# Mutations in a minibinder against a Thorarchaeota Roadblock/LAMTOR2 domain protein

The target is a Roadblock/LAMTOR2 domain-containing protein from a Thorarchaeota archaeon.

Target sequence: MSVGIAREIMDVLESVSRPLRDNGSFLLTDERGLIIAERLVADVPTNAFAAMASLMAHTAKRVLSSLGGSGNTTVTVVSDDFEIHSRGFLVRNKMFQLSVVVHRPRGRFAYLRHRSLRRGNVERLLGKAADEIQWKLQAHIGEDSALENIAHTQH

Starting binder sequence: MKEFEELSPEEFEELAKKLDEEVSRVIEELKAKGASKKEILKEVYEVFAEYFKAFMGNGNVKVKDVDLGL

Predicted structure:
Amino acid sequence: MSVGIAREIMDVLESVSRPLRDNGSFLLTDERGLIIAERLVADVPTNAFAAMASLMAHTAKRVLSSLGGSGNTTVTVVSDDFEIHSRGFLVRNKMFQLSVVVHRPRGRFAYLRHRSLRRGNVERLLGKAADEIQWKLQAHIGEDSALENIAHTQH
Amino acid sequence: MKEFEELSPEEFEELAKKLDEEVSRVIEELKAKGASKKEILKEVYEVFAEYFKAFMGNGNVKVKDVDLGL
Repeated sequence: MSVGIAREIMDVLESVSRPLRDNGSFLLTDERGLIIAERLVADVPTNAFAAMASLMAHTAKRVLSSLGGSGNTTVTVVSDDFEIHSRGFLVRNKMFQLSVVVHRPRGRFAYLRHRSLRRGNVERLLGKAADEIQWKLQAHIGEDSALENIAHTQH
Repeated sequence: MKEFEELSPEEFEELAKKLDEEVSRVIEELKAKGASKKEILKEVYEVFAEYFKAFMGNGNVKVKDVDLGL
């Protein structure tokens, strides 16, 4: 991945991390579950999350297809201590996943103090970031293909 | 989240294969019983939740919900 697209992706991750007050760790993975970009705010086992995010999105798409549906999916797993949300999307028929891990707030009045961590807001920010990254990746892959073709035909 | 060691590529492939085999088996068993699509979906995600717990922190991770945003 070029330096320019990597910077653009990191800018997107930064923009959605601010409304979460840096309580969300983001991972972008490709079709094989390889980490493309990350912005971590906690000690997250990144390879494990990347693998599970890929499996989550692939499984969701497989089941959606079996049910006759289409479109992007968001899978959410909720535990006592954290939530993980993974949104799968296609770029040129390859599945990518943007995932966010948030620690659930603890203590008395926790959700009053951490309204930004409510599931609906996390899902909204994840969807916004995923859509923007999908757009940038689609444009970048088209540009790289065109540049590669130009290089092969030029003398 | 509890401590986790990095998986080798071989360990990841084995895990993915086991998960795929179990998901496929659950789907086929429930289809044979005439289960609804909604029931099949719930059971597949229960399988996934068990793998998730094994990965992300044994003993202290309790999966409370798995939701497809369909």

All structures and binding effects described here come from computation, and none has been measured.

## L19K+L41D+Y45W

For L19K+L41D+Y45W, the model expects binding to fall. In the starting binder, Leu19 packs against target Leu55, Leu41 grazes target Val63, and Tyr45 has no consistent partner. The variant cannot be placed reliably on the target. Charges beside nonpolar target residues may be costly, but the mutations cannot be separated, and the starting design remains the parent sequence.

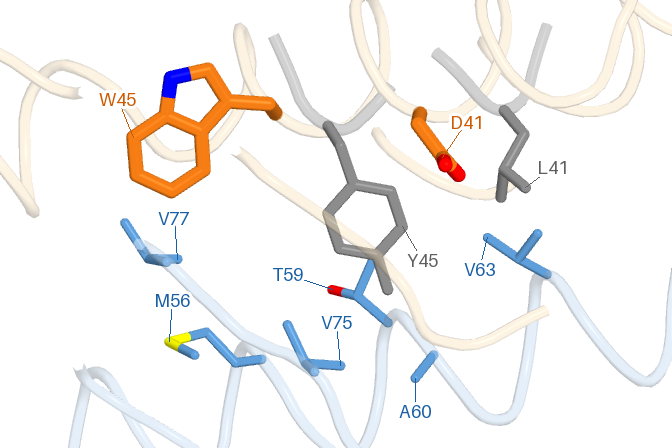
Y45W and L41D near target Met56, Thr59, Val63 and Val75, with old side chains gray, new ones orange and target residues blue. Here and below, any dashes link polar atoms that lie close in one sampled model; the description keeps to bonds found in a majority of the models.

## D65E

The D65E variant is predicted to be affinity-neutral. Binder Glu65 keeps the aspartate's backbone hydrogen bonding to target Val78 and its salt bridge to target Arg119, so the extra methylene seems to matter little. The mutation is not retained.

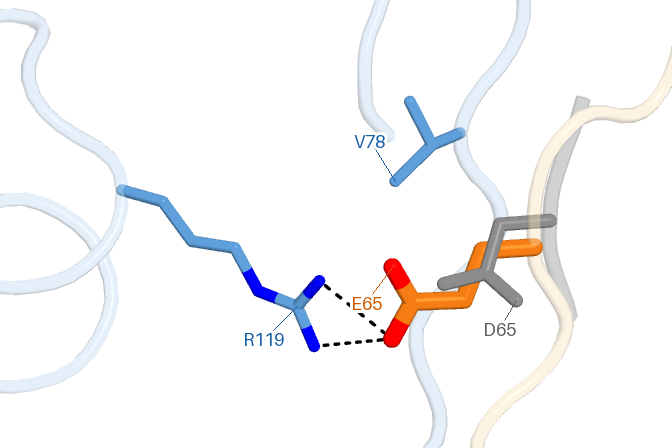
D65E with target Val78 and Arg119.

## K62M

K62M is also classified as neutral in predicted affinity and is set aside. Binder Lys62 lies at the edge of contact, whereas Met62 hydrogen-bonds through its backbone to target Val78. Binder Lys64 loses that same pairing, so one contact is traded for another.

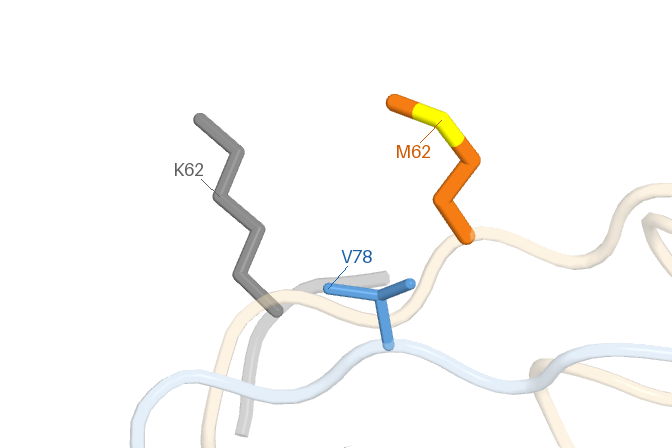
K62M with target Val78, the old binder overlaid on the new pose.

## K64V

With K64V, predicted binding moves sharply upward. Binder Lys64 pairs with the backbone of target Val78 and forms a salt bridge to target Asp80, but lies near the like-charged target Arg104. Val64 instead pairs with target Thr76 and packs against both Thr76 and Val78, shifting the binder strand by two residues.

Valine favors β-strands, and its compact nonpolar side chain probably suits this surface while removing the repulsion. This variant becomes the parent sequence.

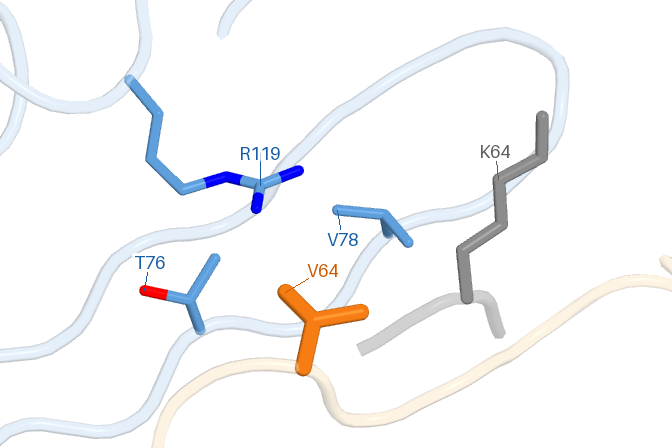
K64V with target Thr76, Val78 and Arg119, the old binder overlaid on the new pose.

## Y45F+D65N+D67E

With Y45F+D65N+D67E, modelled binding stays put. Binder Phe45 gives up the tyrosine's hydrogen bond to the backbone of target Ala60 but packs against target Thr59, Ala60 and Val75. Binder Asn65 and Glu67 preserve backbone pairing with target Thr76 and Thr74, respectively. The parent sequence is unchanged.

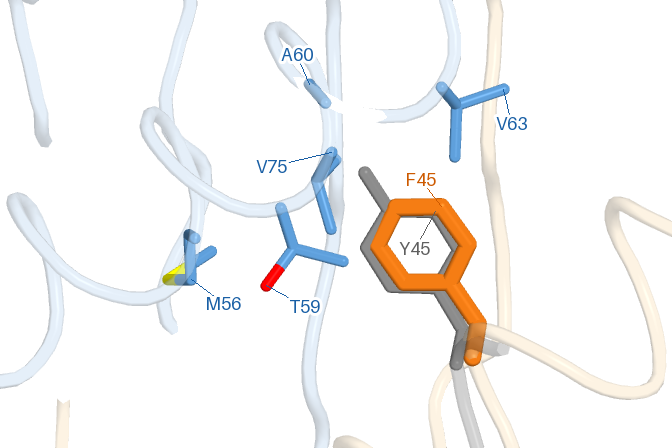
Y45F among target Thr59, Ala60 and Val75.

## A16R

The A16R variant's predicted grip on the target is far looser than before. Binder Ala16 only brushes target Leu55, while Arg16 packs against it and hydrogen-bonds to target His58. However, binder Lys31, Leu41 and Tyr45 lose packing against target Leu67, Val63 and Thr59, respectively. The long side chain may disturb how the helices sit, and it is rejected.

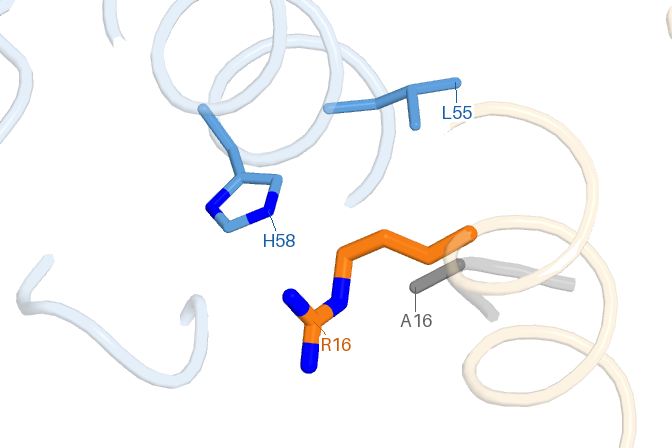
A16R with target Leu55 and His58.

## S24M+V44L+K62N

For S24M+V44L+K62N, the model expects binding to drop steeply. Binder Met24 replaces the serine's hydrogen bond to target Arg62 with packing, while binder Leu44 and Asn62 keep their predecessors' contacts. Binder Val23, Lys31 and Leu41 lose packing along the target helix. Added bulk or the missing hydrogen bond could be responsible, and none of these mutations is kept.

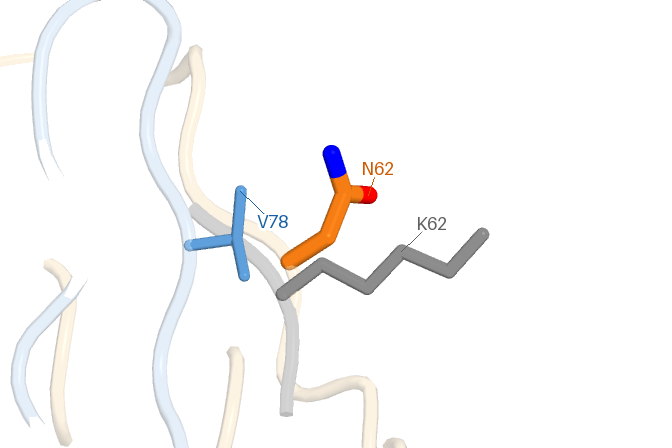
K62N with target Val78.

## N60G+D65N+L68Y

N60G+D65N+L68Y is computed to be strongly affinity-reducing and is discarded. Binder position 60 stays peripheral, and Asn65 retains its backbone pairing. Binder Tyr68 extends the leucine's packing on target Ala60, Val63 and Thr73 to Thr59, which binder Tyr45 no longer contacts. The rings may compete for space, although glycine could also loosen the loop.

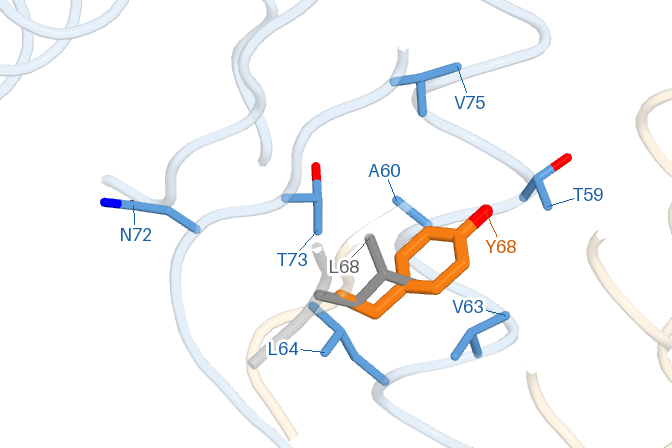
L68Y among target Thr59, Ala60, Val63 and Thr73.

## V44A+Y45F+D67E

The prediction classifies V44A+Y45F+D67E as affinity-enhancing. Binder Ala44 largely gives up the valine's contact with target Val63. Binder Phe45 loses the tyrosine's hydrogen bond but reaches target Met56, and binder Glu67 stays paired with target Thr74. Binder Val23 and Ile27 gain packing on target Thr59 and Arg62, respectively.

Y45F and D67E have no net effect alongside D65N, so the smaller residue 44 may help the helices settle, though it is never tested alone. All three mutations enter the parent sequence.

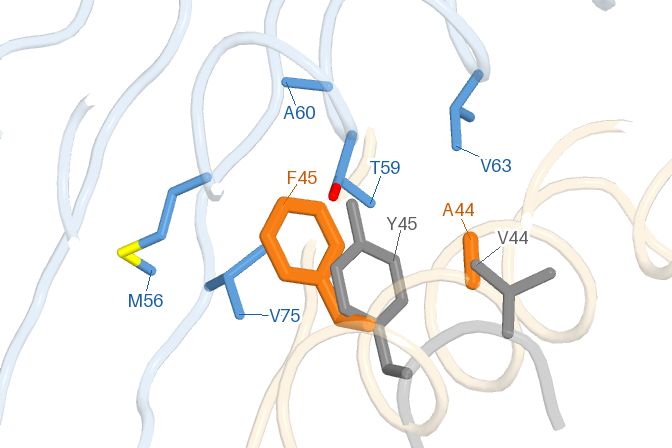
Y45F and V44A with target Met56, Thr59, Val63 and Val75.

## F45W+F48E+F52Y

For F45W+F48E+F52Y, the predicted direction of binding is steeply downward. Binder Trp45 keeps the phenylalanine's partners, and binder Tyr52 extends from target Met52 to Met56 and Val77. Binder Glu48 exchanges packing on both methionines for hydrogen bonds to target Thr59 and the Met56 backbone. These may not repay the cost of burying a carboxylate in a nonpolar patch. The parent sequence stands.

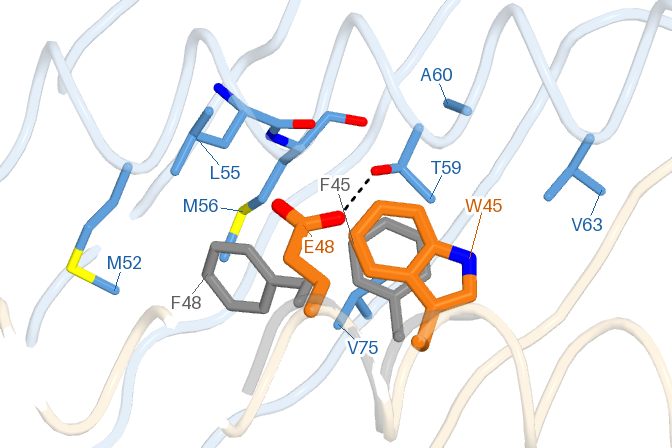
F45W and F48E with target Met52, Leu55, Met56 and Thr59.

## I27V+F45Y+K62Q

With I27V+F45Y+K62Q, computed binding goes down greatly. Binder Ile27 packs on target Arg62, Val63 and Ser66, a surface the shorter valine scarcely reaches. Binder Tyr45 adds a hydrogen bond to the target Met56 backbone, and binder Gln62 remains paired with target Val78. Lost packing at position 27 is a plausible but unconfirmed cause. The variant is dropped.

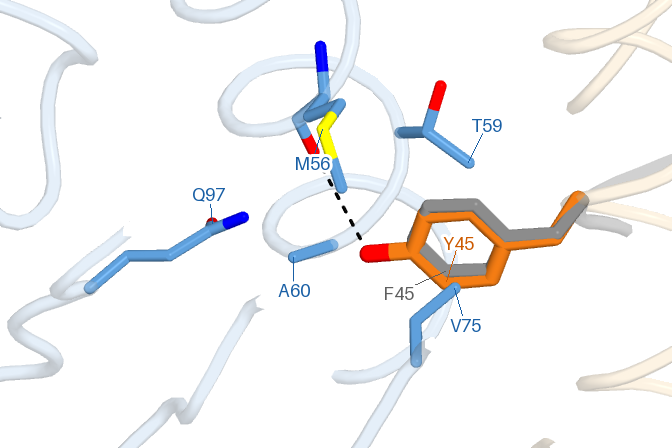
F45Y with target Met56, Thr59, Ala60 and Val75.

## F45W+D65L+E67D

The F45W+D65L+E67D variant is expected to hold the target much less tightly and is not adopted. Binder Leu65 and Asp67 keep their backbone pairing, with the leucine now against target Glu123. Binder Trp45 loses target Met56, and binder Val23 and Ile27 lose target Arg62. The indole may be too large, although it keeps the Met56 contact in F45W+F48E+F52Y.

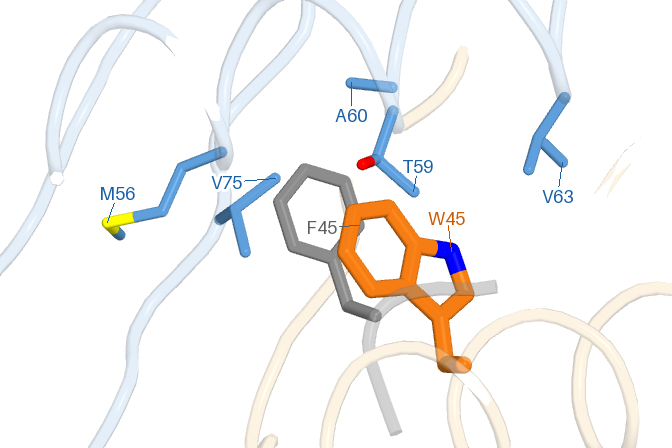
F45W with target Met56, Thr59, Ala60 and Val75.

## A16R

For A16R in the current parent sequence, the model expects binding to fall. Binder Ala16 now packs on target His58, whereas Arg16 contacts target Leu55. Binder Leu41 loses target Thr73, and binder Phe45 loses target Met56. Arginine again appears to unsettle packing elsewhere, so alanine stays.

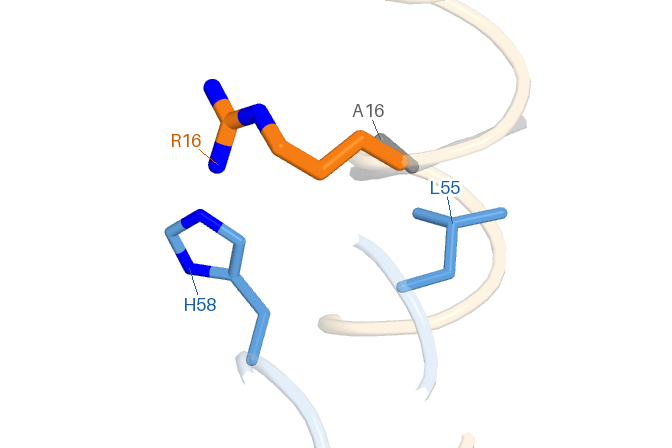
A16R beside target Leu55 and His58.

## V61I+L68M+G69N

V61I+L68M+G69N is predicted to be affinity-enhancing. Binder Val61 and Leu68 make only marginal contact in the parent sequence. Ile61 reaches target Val77, and Met68 packs among target Ala60, Val63, Leu64 and Thr73. Binder Asn69 extends the glycine's backbone pairing with target Asn72 to Gly71.

Better contact at both ends of the binder strand probably explains the gain, with no single mutation isolated. All three are carried forward.

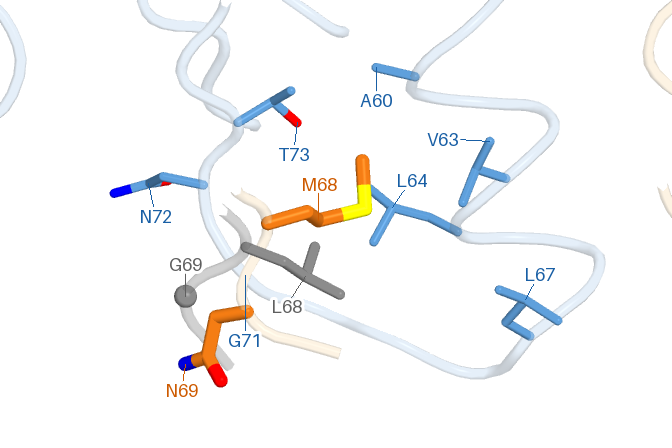
L68M and G69N with target Ala60, Val63, Leu64, Gly71, Asn72 and Thr73.

## E28Q+F45D+E67Q

E28Q+F45D+E67Q is classified as strongly affinity-reducing in the model, and the pose shifts. Binder Asp45 loses the phenylalanine's packing on target Met56, Thr59, Ala60, Thr73 and Val75. Binder Gln67 switches from target Thr74 to Thr76 and hydrogen-bonds to target Arg119, while binder position 28 loses a marginal contact. Removing the central ring is the likeliest cause, and the variant is rejected.

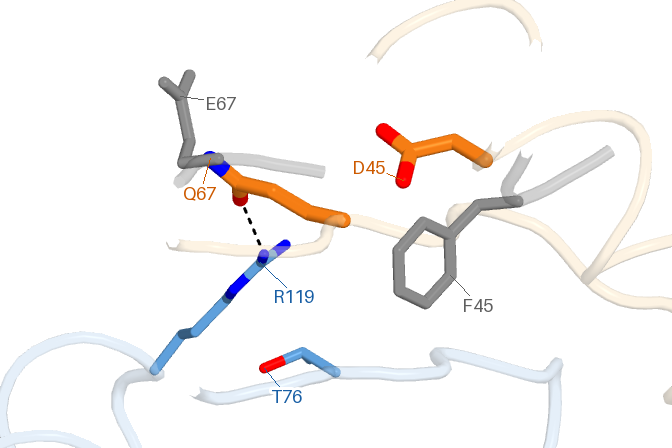
E67Q and F45D with target Thr76 and Arg119, the old binder overlaid on the new pose.

## D65N

With D65N, predicted binding moves in neither direction. Binder Asn65 keeps the backbone pairing with target Thr76 and removes a negative charge near target Glu123. That repulsion appears unimportant, and the parent sequence keeps Asp65.

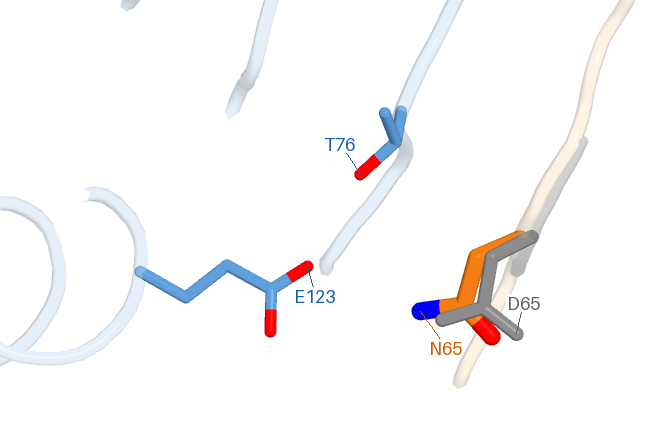
D65N with target Thr76 and Glu123.

## A16R+N60G+V66P

With A16R+N60G+V66P, expected binding goes down sharply. Binder Arg16 adds contacts with target Leu55 and the Glu31 backbone, but binder Gly60 loses the asparagine's hydrogen bond to target Asp80. Binder Pro66 loses the valine's light contact, and neighboring Asp65 no longer pairs with target Thr76. Proline lacks an amide hydrogen and probably distorts the strand, compounding an arginine that is unfavorable alone. Nothing is retained.

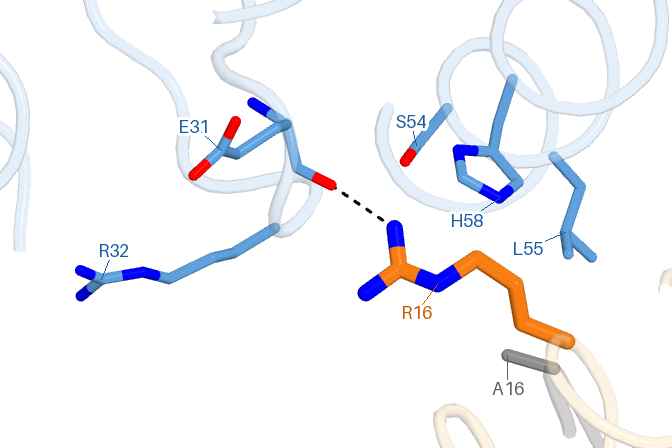
A16R with target Glu31, Leu55 and His58.

## I27F+K37L+F52L

The modelled grip of I27F+K37L+F52L is far looser than before. In the parent sequence, binder Ile27 packs along the target helix, Lys37 hydrogen-bonds to the target Leu67 backbone, and Phe52 packs on target Met52. Leucine cannot make that side-chain hydrogen bond, but no reliable pose emerges to identify a cause. The variant is discarded.

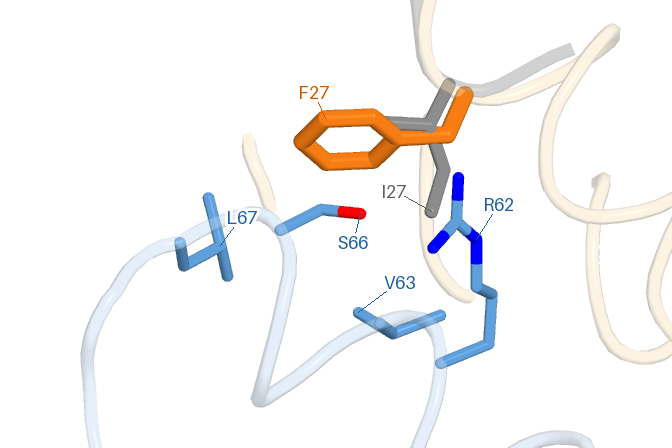
I27F with target Arg62, Val63, Ser66 and Leu67.

## Final design and interface preferences

The best design carries V44A+Y45F+V61I+K64V+D67E+L68M+G69N. It has a confidently modelled interface and is predicted to bind far better than the starting binder.

Final binder sequence: MKEFEELSPEEFEELAKKLDEEVSRVIEELKAKGASKKEILKEAFEVFAEYFKAFMGNGNIKVVDVEMNL

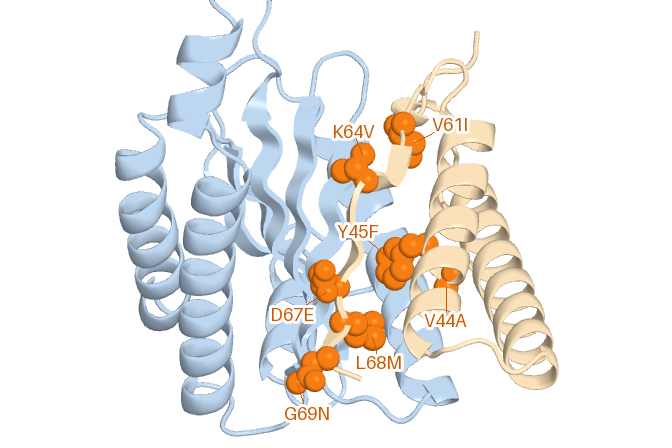
The final complex, with the target pale blue, the binder pale orange and side chains that differ from the start as orange spheres.

The predictions favor a binder that pairs with the target backbone from Gly71 to Val78 while covering the neighboring helix. On the binder strand, valine at position 64 is the clearest individual gain. Binder positions 62 and 65 pair through the backbone and tolerate some substitution. Nonpolar Ile61 and flexible Met68 suit the two ends, and Asn69 extends the pairing.

Against the target helix, the favored binder places Phe12, Phe45, Phe48 and Phe52 over the largely nonpolar surface from Ala51 to Ala60, with Ile27 near target Val63 and small alanines at positions 16 and 44. Binder Asp20 and Ser24 provide polar partners for target Arg62, and binder Lys31 and Lys37 reach the backbone of target Ser66 and Leu67.

The predictions disfavor arginine at binder position 16, despite its added contacts. On evidence from combined mutations only, they also argue against charges at binder positions 19, 41, 45 and 48, tryptophan at 45, tyrosine at 68, resizing Ile27 and proline within the strand.